Edits to a minibinder against a 4Fe-4S ferredoxin-type domain-containing protein

Target sequence: MKVKYAILEKQDLYRWVEYLKIKARLYAPKKKENLFVFGPVKNADEICLDYIPTILPPKKYYFPQKEKLLEFSIKPFKSEKAIKEFEEYILFGVHTCDIAGIQCLDVVFREYPEDPNYLNRKEKMTIIGIECFKYCDKYANCTSMGNNVPRGGYDLMMVDLGQNFIIHINSEKGERLVVELDYIKEAKPQDLAKLENFRNEKKKMFREELNAPLPEVYKAFSEYESFHSEVWNDVGRRCVACGNCTAVCPTCYCFDIVDELELTLNDGLRYRIWNYCQMDDFAKVATGEDFRKGRNSRQRHRYYRKFKYPVDKYNRYFCIGCGRCSRTCMADIILIETVDSIVDPANAQNYKGLIKNMPEVCQITQDTGACDDR

Starting binder: MMTQQEFYNSIEYYLDLYQDSYEFLKDNYNNTDDDDKKKRIKRDMEEAKEKIEILKYLKEEFF

Structure prediction before any mutation:
């Protein structure tokens, strides 16, 4: 690549978006009432580059919620791939934290045996990111995860300098989307100086959201006492098993395989569909048991799959810090509070954010120790 | 492990819950003269509305 940085004037964003839409399917953040979602766009006016995390991550475009795998017959026995071709697509305006989520799934699906559908979709993917200047909201812990800054994994990265965008060109794929356009110019030394200033000012806008640095969080999650912490009993008592935290997570990747037969009983489809929890099996030793203990284990497992197990296996935290699980929780369980309480239980009494939204009926009717969460 | 049907039922349950809560809060907001109480009710209304928006979108995307 000959050019590392380019400049796009803001009045030319509309032209660039139209060009990108000719090259591939374009998915971008859009406003939906008071929140944001990824979706297809008719034009640049629909794109919202100053947004808080979308309700769902862009995951559905590279790991669909429901996907056909095979078409098969029984007599004669045959099977073949259900999806023969994969379309080129652009994820536009992706935050650096969601890019980190894509990188987490890349590691999982490149593991032997590789997932061919995932890898084919990834090959067709172009990532055009946008660097954040400030926090999305109180639920995010992206600074603590190191995901509020670019760390690779993109083709192009936009930075809003005020009057224009500076674009970091990080791949040959990315270069081909800017190099032939006469309105996208090579950056000059003064543009690079503005980028430096942006990053210097950005440091003042963020601070560590978790009380402890990640090595201490990992060490705490590695202790026997943390695995059996009363925090899990408290979180389990509050959890209403809604499934939202796993459904919205960028790095939850579990699925079921399902076969469907046609009415002829000879031809069928094999497909996969997300399941909503990689939490522990509900089978428990039956001695004196509160059904909320299953929720204890499921919530503990969810956190360990982000802060412990993937660090052991991949040297990578699978919490990206987006805040989606906390924002969507029907019991207002807050990730930052839970992690801080695991590391130092004294923190639980001082961190009262959104916990008050537990259904009062559930609390009142729980003299029996069972929650009326359904 | 949560089944797809259980996830659907959860979404429908909480949609119903927060829609009812929103209407209750809206009625209370309109019938309250205390400015501090109105402020708290409005905050609770906005939280309920946000939950409704999330649940509707999840329903669209998964079902």
């Amino acid at each position: 690549m000959k050019v590392k940085y380019a400049i796009l004037e803001k009045q030319d964003l509309y032209r660039w978006v139209e060009y990108l839409k000719i090259k591939a399917r374009l998915y971008a953040p859009k406003k939906k009432e008071n929140l944001f979602v990824f979706g297809p766009v008719k034009n640049a006016d629909e794109i919202c580059l100053d947004y808080i995390p979308t309700i769902l991550p862009p995951k559905k475009y590279y790991f669909p919620q429901k996907e056909k795998l095979l078409e098969f017959s029984i007599k004669p026995f045959k099977s073949e791939k259900a999806i023969k071709e994969f379309e080129e697509y652009i994820l536009f305006g992706v935050h650096t934290c969601d890019i980190a989520g894509i990188q987490c799934l890349d590691v999982v699906f490149r593991e032997y045996p590789e997932d061919p559908n995932y890898l084919n979709r990834k090959e067709k993917m172009t990532i055009i990111g946008i660097e954040c200047f400030k926090y999305c909201d109180k639920y995010a812990n992206c600074t603590s995860m190191g995901n509020n800054v670019p760390r690779g994994g993109y083709d192009l990265m936009m930075v809003d300098l005020g009057q224009n965008f500076i674009i970091h060109i990080n791949s040959e794929k990315g270069e081909r989307l800017v190099v032939e356009l006469d309105y996208i110019k090579e950056a000059k030394p003064q543009d690079l100086a503005k980028l430096e200033n942006f990053r210097n000012e950005k440091k003042k806008m963020f601070r560590e959201e978790l009380n402890a640095p990640l090595p201490e969080v990992y060490k705490a999650f590695s202790e026997y006492e943390s695995f059996h912490s009363e925090v899990w009993n408290d979180v389990g008592r509050r959890c209403v098993a809604c499934g939202n935290c796993t459904a919205v997570c960028p790095t939850c990747y579990c699925f079921d395989i399902v076969d469907e037969l046609e009415l002829t009983l000879n031809d069928g489809l094999r497909y996969r569909i997300w399941n909503y929890c990689q939490m522990d099996d509900f089978a428990k030793v039956a001695t004196g048991e509160d059904f909320r203990k299953g929720r204890n284990s499921r919530q503990r497992h969810r956190y360990y799959r982000k802060f412990k197990y993937p660090v052991d296996k991949y040297n990578r935290y699978f919490c990206i810090g987006c805040g989606r699980c906390s924002r969507t929780c029907m019991a207002d369980i807050i990730l930052i509070e839970t992690v801080d309480s695991i590391v130092d239980p004294a923190n639980a009494q001082n961190y009262k954010g959104l916990i008050k939204n537990m259904p009062e009926v559930c609390q009142i009717t729980q003299d029996t120790g069972a929650c009326d969460d359904r | 492990m949560m089944t797809q049907q259980e996830f659907y039922n959860s979404i429908e349950y909480y949609l119903d819950l927060y829609q009812d809560s929103y209407e209750f809060l809206k009625d209370n907001y309109n019938n309250t003269d205390d400015d501090d109480k109105k402020k708290r009710i409005k905050r609770d209304m906005e939280e309920a509305k946000e939950k409704i928006e999330i649940l509707k979108y999840l329903k669209e995307e998964f079902f």

All structures and binding outcomes here come from computed predictions of the interface, not from measurement.

With Lys51→Glu and Tyr57→Arg, both in the binder's second helix, affinity will probably stay put. Lys51 forms a salt bridge with target Asp332 and a hydrogen bond to the Cys329 backbone, whereas glutamate only grazes Thr287. Tyr57 rests against target Lys32, Val37, Ile55 and Leu56, while arginine finds no lasting partner. The binder adopts a different pose, which may offset these losses. The starting design remains the current lead.

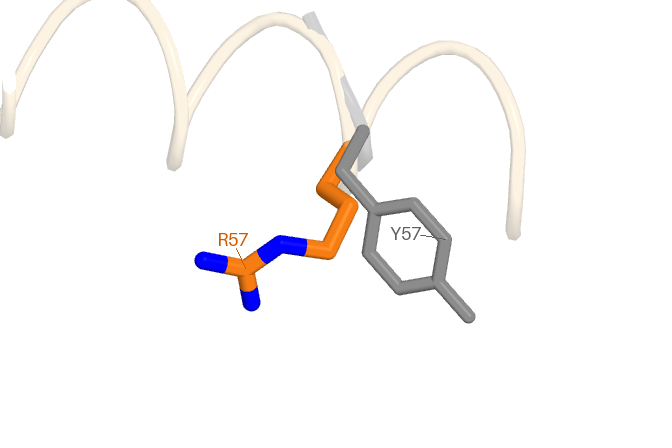
Tyr57→Arg, with the old binder laid onto the new pose, the old side chain gray and the new one orange; target residues, blue in close-ups, are too distant to be drawn. Each close-up shows one of several predicted models, with close polar atoms joined by dashes; the description keeps to bonds found in a majority of the models.

Phe7→Tyr, in the first helix, makes the binder no different in predicted binding. Phenylalanine lies against target Gly243, Ala247 and Tyr276. Tyrosine keeps these neighbors, reaches Cys242 and hydrogen-bonds to Asn244. The site accommodates a hydroxyl without evident benefit, and the edit is not kept.

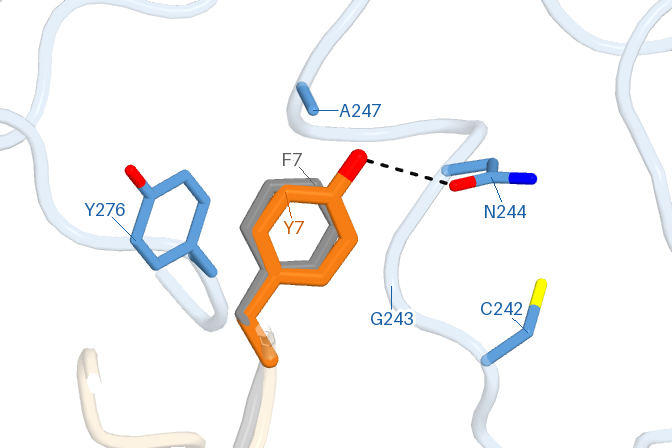
Phe7→Tyr with target Cys242, Gly243, Asn244, Ala247 and Tyr276.

For Tyr14→Phe, also in the first helix, predicted binding is up. Both rings contact target Val240 and Met330, and binder Ile54 now also meets target Ile55. These nonpolar neighbors plausibly favor a ring with no hydroxyl to strip of water. This candidate becomes the current lead.

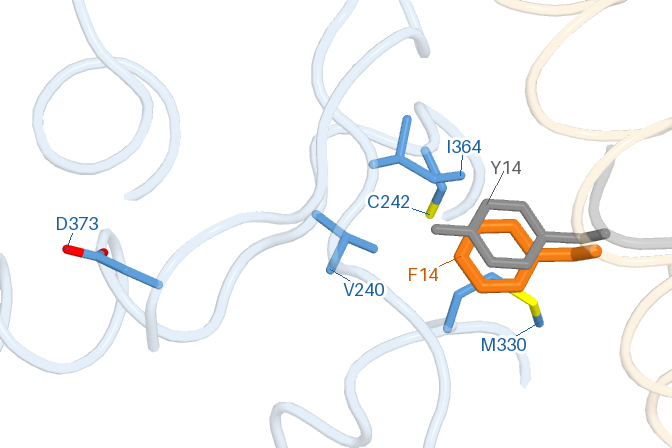
Tyr14→Phe with target Val240, Cys242, Met330, Ile364 and Asp373.

In the event of Leu17→Met and Phe62→Trp, affinity will probably decrease. Neither side chain at position 17 engages the target consistently. Near the binder's C-terminus, tryptophan keeps the phenylalanine's contacts with target Ala247, Trp274 and Tyr276 but loses Leu56, and binder Tyr57 loses a hydrogen bond to target Lys60. The larger ring may fit poorly, though the edits are not separated. Neither is kept.

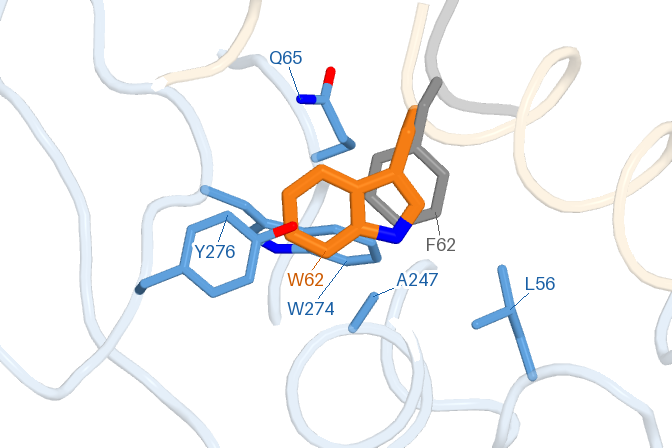
Phe62→Trp with target Leu56, Gln65, Ala247, Trp274 and Tyr276.

Tyr13→Phe and Glu50→Asp together make the binder bind better in the prediction. Tyr13 lies against target Ile364, while phenylalanine only brushes Thr365. Position 50 stays at the fringe near target Leu35, and binder Glu53 loses its hydrogen bonds to target Asn34. The contacts do not explain the gain. Both edits enter the current lead.

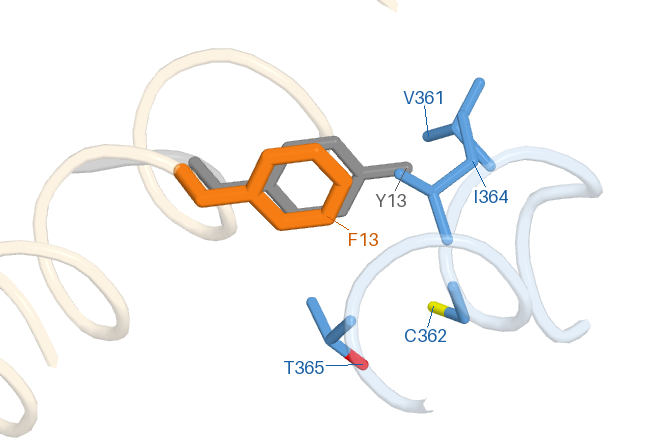
Tyr13→Phe with target Val361, Cys362, Ile364 and Thr365.

With Phe13→Leu and Glu61→Leu, predicted binding is sharply down. Leu13 reaches target Pro359. Leu61 retains contact with target Leu56 but cannot form the glutamate's salt bridge with Lys60. The pose shifts, and binder Met2 and Gln4 lose contacts around target Tyr276 and Ile273. The missing charge pair is a plausible cause, but either edit could contribute, and both are dropped.

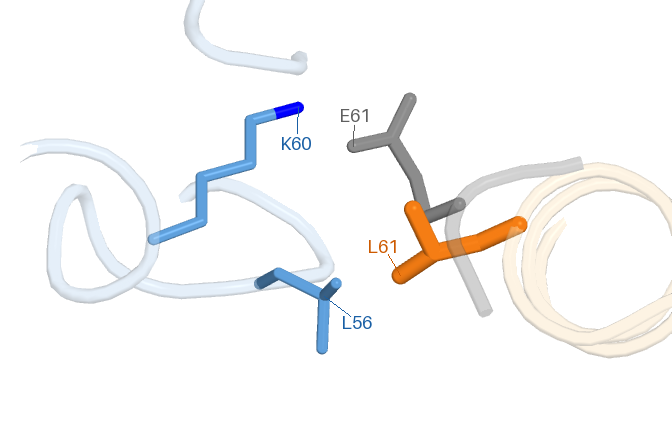
Glu61→Leu with target Leu56 and Lys60.

Given Lys49→Tyr and Glu53→Trp, affinity will probably hold steady. Tyr49 hydrogen-bonds to target Glu33, which the lysine scarcely reaches. Trp53 stays against Glu33 and removes a close pairing of negative charges. Both changes look chemically favorable, so this loop at the interface edge may simply matter little. The current lead is unchanged.

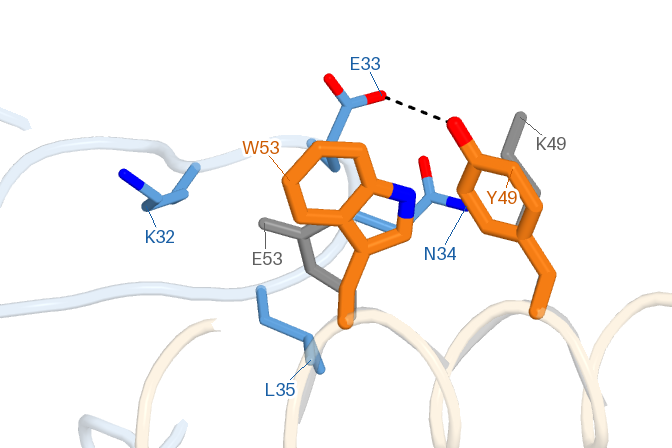
Glu53→Trp and Lys49→Tyr with target Lys32, Glu33, Asn34 and Leu35.

Leu17→Met and Leu58→Pro make predicted binding far worse. In the current lead, Leu17 touches target Val361 and Leu58 touches target Leu56, but the candidate cannot be placed reliably on the target. Proline lacks the backbone NH that a helix needs and may disrupt the second helix, although its effect is not isolated. Neither edit is kept.

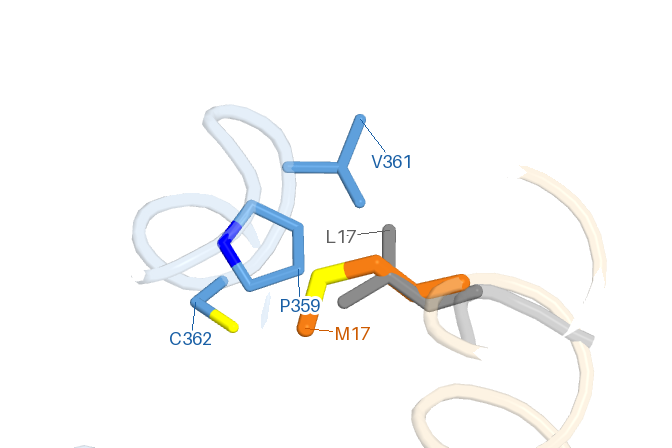
Leu17→Met, with the candidate laid onto the earlier design's pose, and target Pro359, Val361 and Cys362.

For Phe7→Tyr with Phe62→Leu, the prediction is that binding goes up. Tyr7 again hydrogen-bonds to target Asn244 and extends along Cys242 and Gly243. Leu62 keeps target Leu56, Gln65 and Trp274 but gives up Ala247 and Tyr276, both of which Tyr7 touches. Binder Gln4 gains a hydrogen bond to target Gln65. The smaller leucine may leave room for the tyrosine, but Phe7→Tyr alone was neutral in an earlier background and leucine is untested alone. The pair enters the current lead.

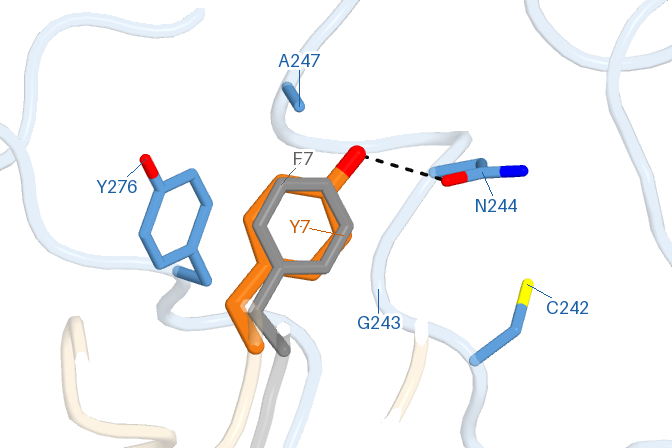
Phe7→Tyr with target Cys242, Gly243, Asn244, Ala247 and Tyr276.

With Gln4→Glu and Asn28→Ala, both in the first helix, affinity will probably fall steeply. Gln4 hydrogen-bonds to target Gln65 and Tyr276, whereas glutamate keeps only the contact with Ile273. Position 28 has no regular target partner in either form. The lost hydrogen bonds may contribute, and the candidate is set aside.

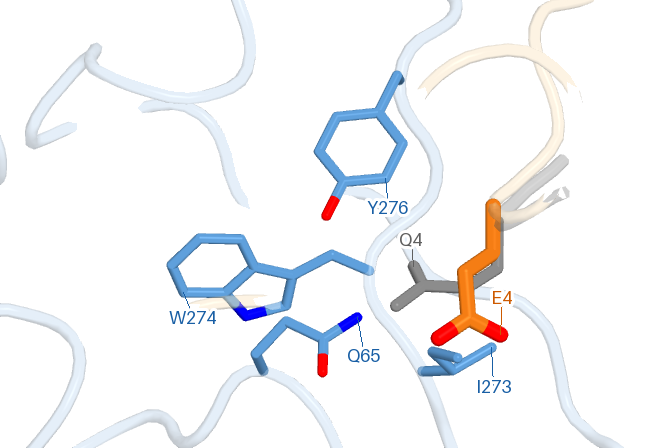
Gln4→Glu with target Gln65, Ile273, Trp274 and Tyr276.

Gln4→Glu alone makes the binder worse in predicted binding. Here glutamate holds the hydrogen bond to target Gln65 but loses Tyr276 and Ile273, and binder Glu6 moves close to the like-charged target Asp281. The site seems to prefer a neutral amide, which can donate as well as accept hydrogen bonds. The contacts do not explain the steeper fall with Asn28→Ala. Gln4 stays.

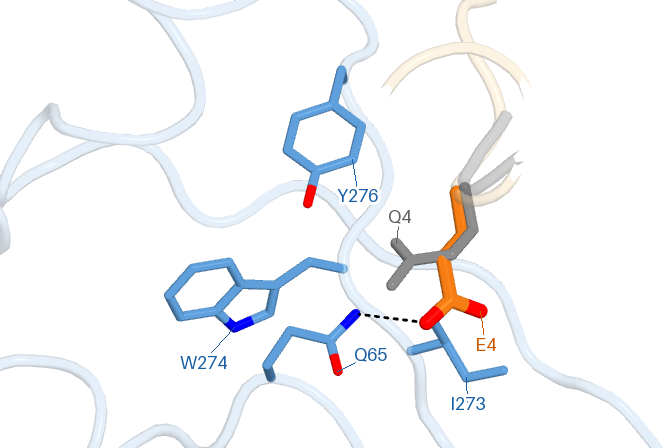
Gln4→Glu alone, with target Gln65, Ile273, Trp274 and Tyr276.

For Gln4→Tyr and Ile54→Glu, predicted binding is far down. Tyr4 touches target Ile273 but makes none of the glutamine's hydrogen bonds. Glu54 hydrogen-bonds to target Thr328, yet loses Leu35 and puts a charge beside the nonpolar Ile55. Binder Lys51 also loses its links to target Cys329 and Asp332. Either edit could be costly, and both are dropped.

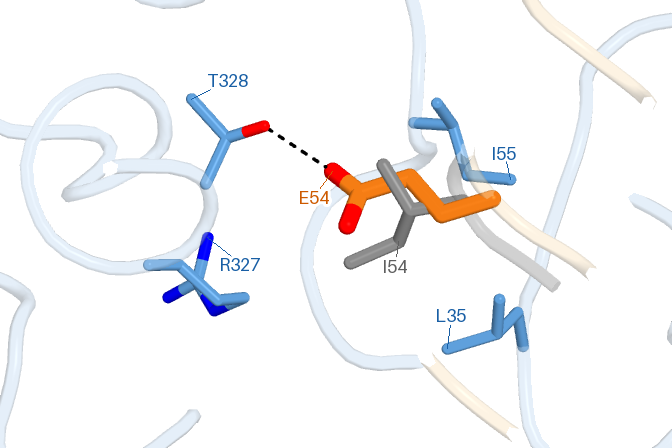
Ile54→Glu with target Leu35, Ile55, Arg327 and Thr328.

In the event of Ser10→Tyr, in the first helix, affinity will probably decrease. Serine hydrogen-bonds to the backbone of target Cys242. Tyrosine reaches target Phe282 but forfeits that bond, and the pose shifts, taking binder Met2 away from target Gly243 and Tyr276. The ring is probably too bulky for such a close approach, and Ser10 stays.

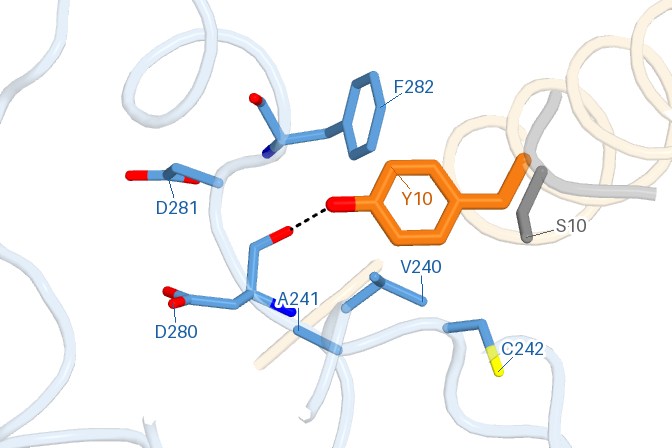
Ser10→Tyr with target Val240, Ala241, Cys242, Asp280, Asp281 and Phe282.

Phe13→Met and Phe14→Tyr make the binder bind worse in the prediction. Position 13 has no persistent target contact before or after, and both rings at position 14 meet target Val240, Cys242 and Met330. The decline agrees with the earlier gain from removing this hydroxyl, although Met13 may contribute. The current lead stands.

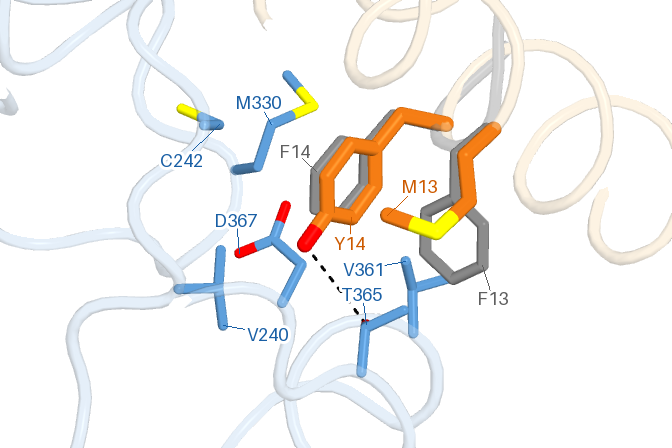
Phe14→Tyr and Phe13→Met with target Val240, Cys242, Met330, Val361, Thr365 and Asp367.

With Glu6→Ile, Phe24→Glu and Asn28→Ala, all in the first helix, predicted binding is up. Glu6 has no stable partner, whereas isoleucine nestles against target Met279 and Phe282. Positions 24 and 28 stay off the interface. Binder Thr3 takes over from Met2 at target Tyr276, and Gln4 gains a hydrogen bond to the backbone of target Trp274. The new hydrophobic contact is a reasonable explanation, but no candidate isolates it. All three edits are kept.

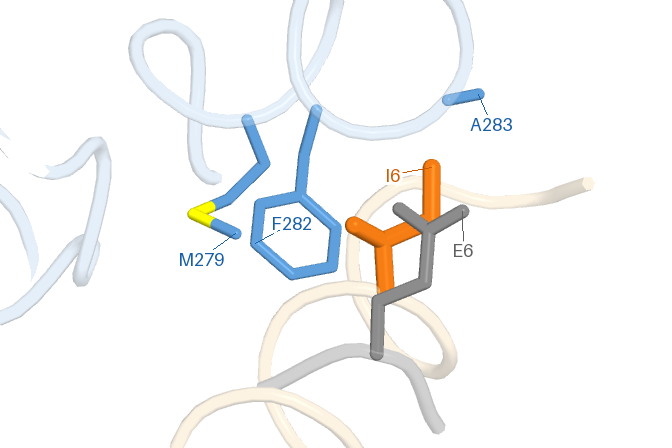
Glu6→Ile with target Met279, Phe282 and Ala283.

This candidate is the best overall, with a confidently modelled interface and far better predicted binding than the start. It carries Glu6→Ile, Phe7→Tyr, Tyr13→Phe, Tyr14→Phe, Phe24→Glu, Asn28→Ala, Glu50→Asp and Phe62→Leu.

Final binder: MMTQQIYYNSIEFFLDLYQDSYEELKDAYNNTDDDDKKKRIKRDMEEAKDKIEILKYLKEELF

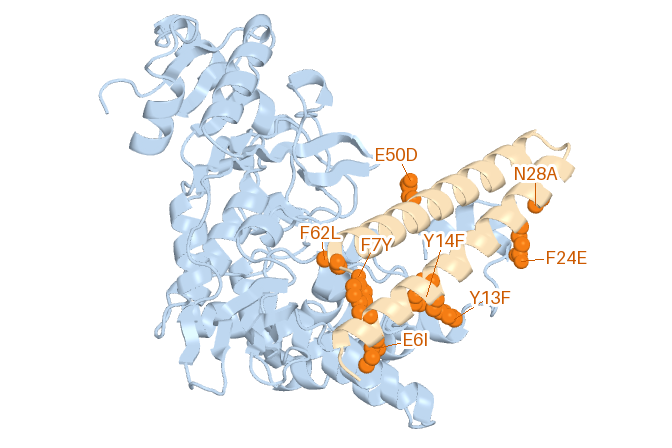
The whole final complex, with the target pale blue, the binder pale orange and side chains that differ from the start as orange spheres.

The predictions favor a binder that presents nonpolar side chains from both helices, flanked by a few well-placed polar groups. On the first helix, single edits support a neutral amide at position 4 near target Tyr276, a small hydrogen-bonding serine at position 10 against the Cys242 backbone, and phenylalanine at position 14 against Val240 and Met330. Combined edits suggest a hydrophobic residue at position 6 for target Met279 and Phe282, and Tyr7, bonded to target Asn244, paired with Leu62.

On the second helix, the favored design keeps Ile54, Tyr57 and Leu58 over the hydrophobic patch formed by target Leu35, Val37, Ile55 and Leu56, with Glu61 opposite target Lys60 and Lys51 opposite target Asp332. Lys51 and Tyr57 can, however, be replaced together at no predicted cost in a different pose. The predictions disfavor glutamate at position 4, a bulky ring at 10 and a hydroxyl at 14. Less certainly, since each comes with another edit, they also argue against a charge at 54, proline at 58, loss of the acid at 61 and tryptophan at 62.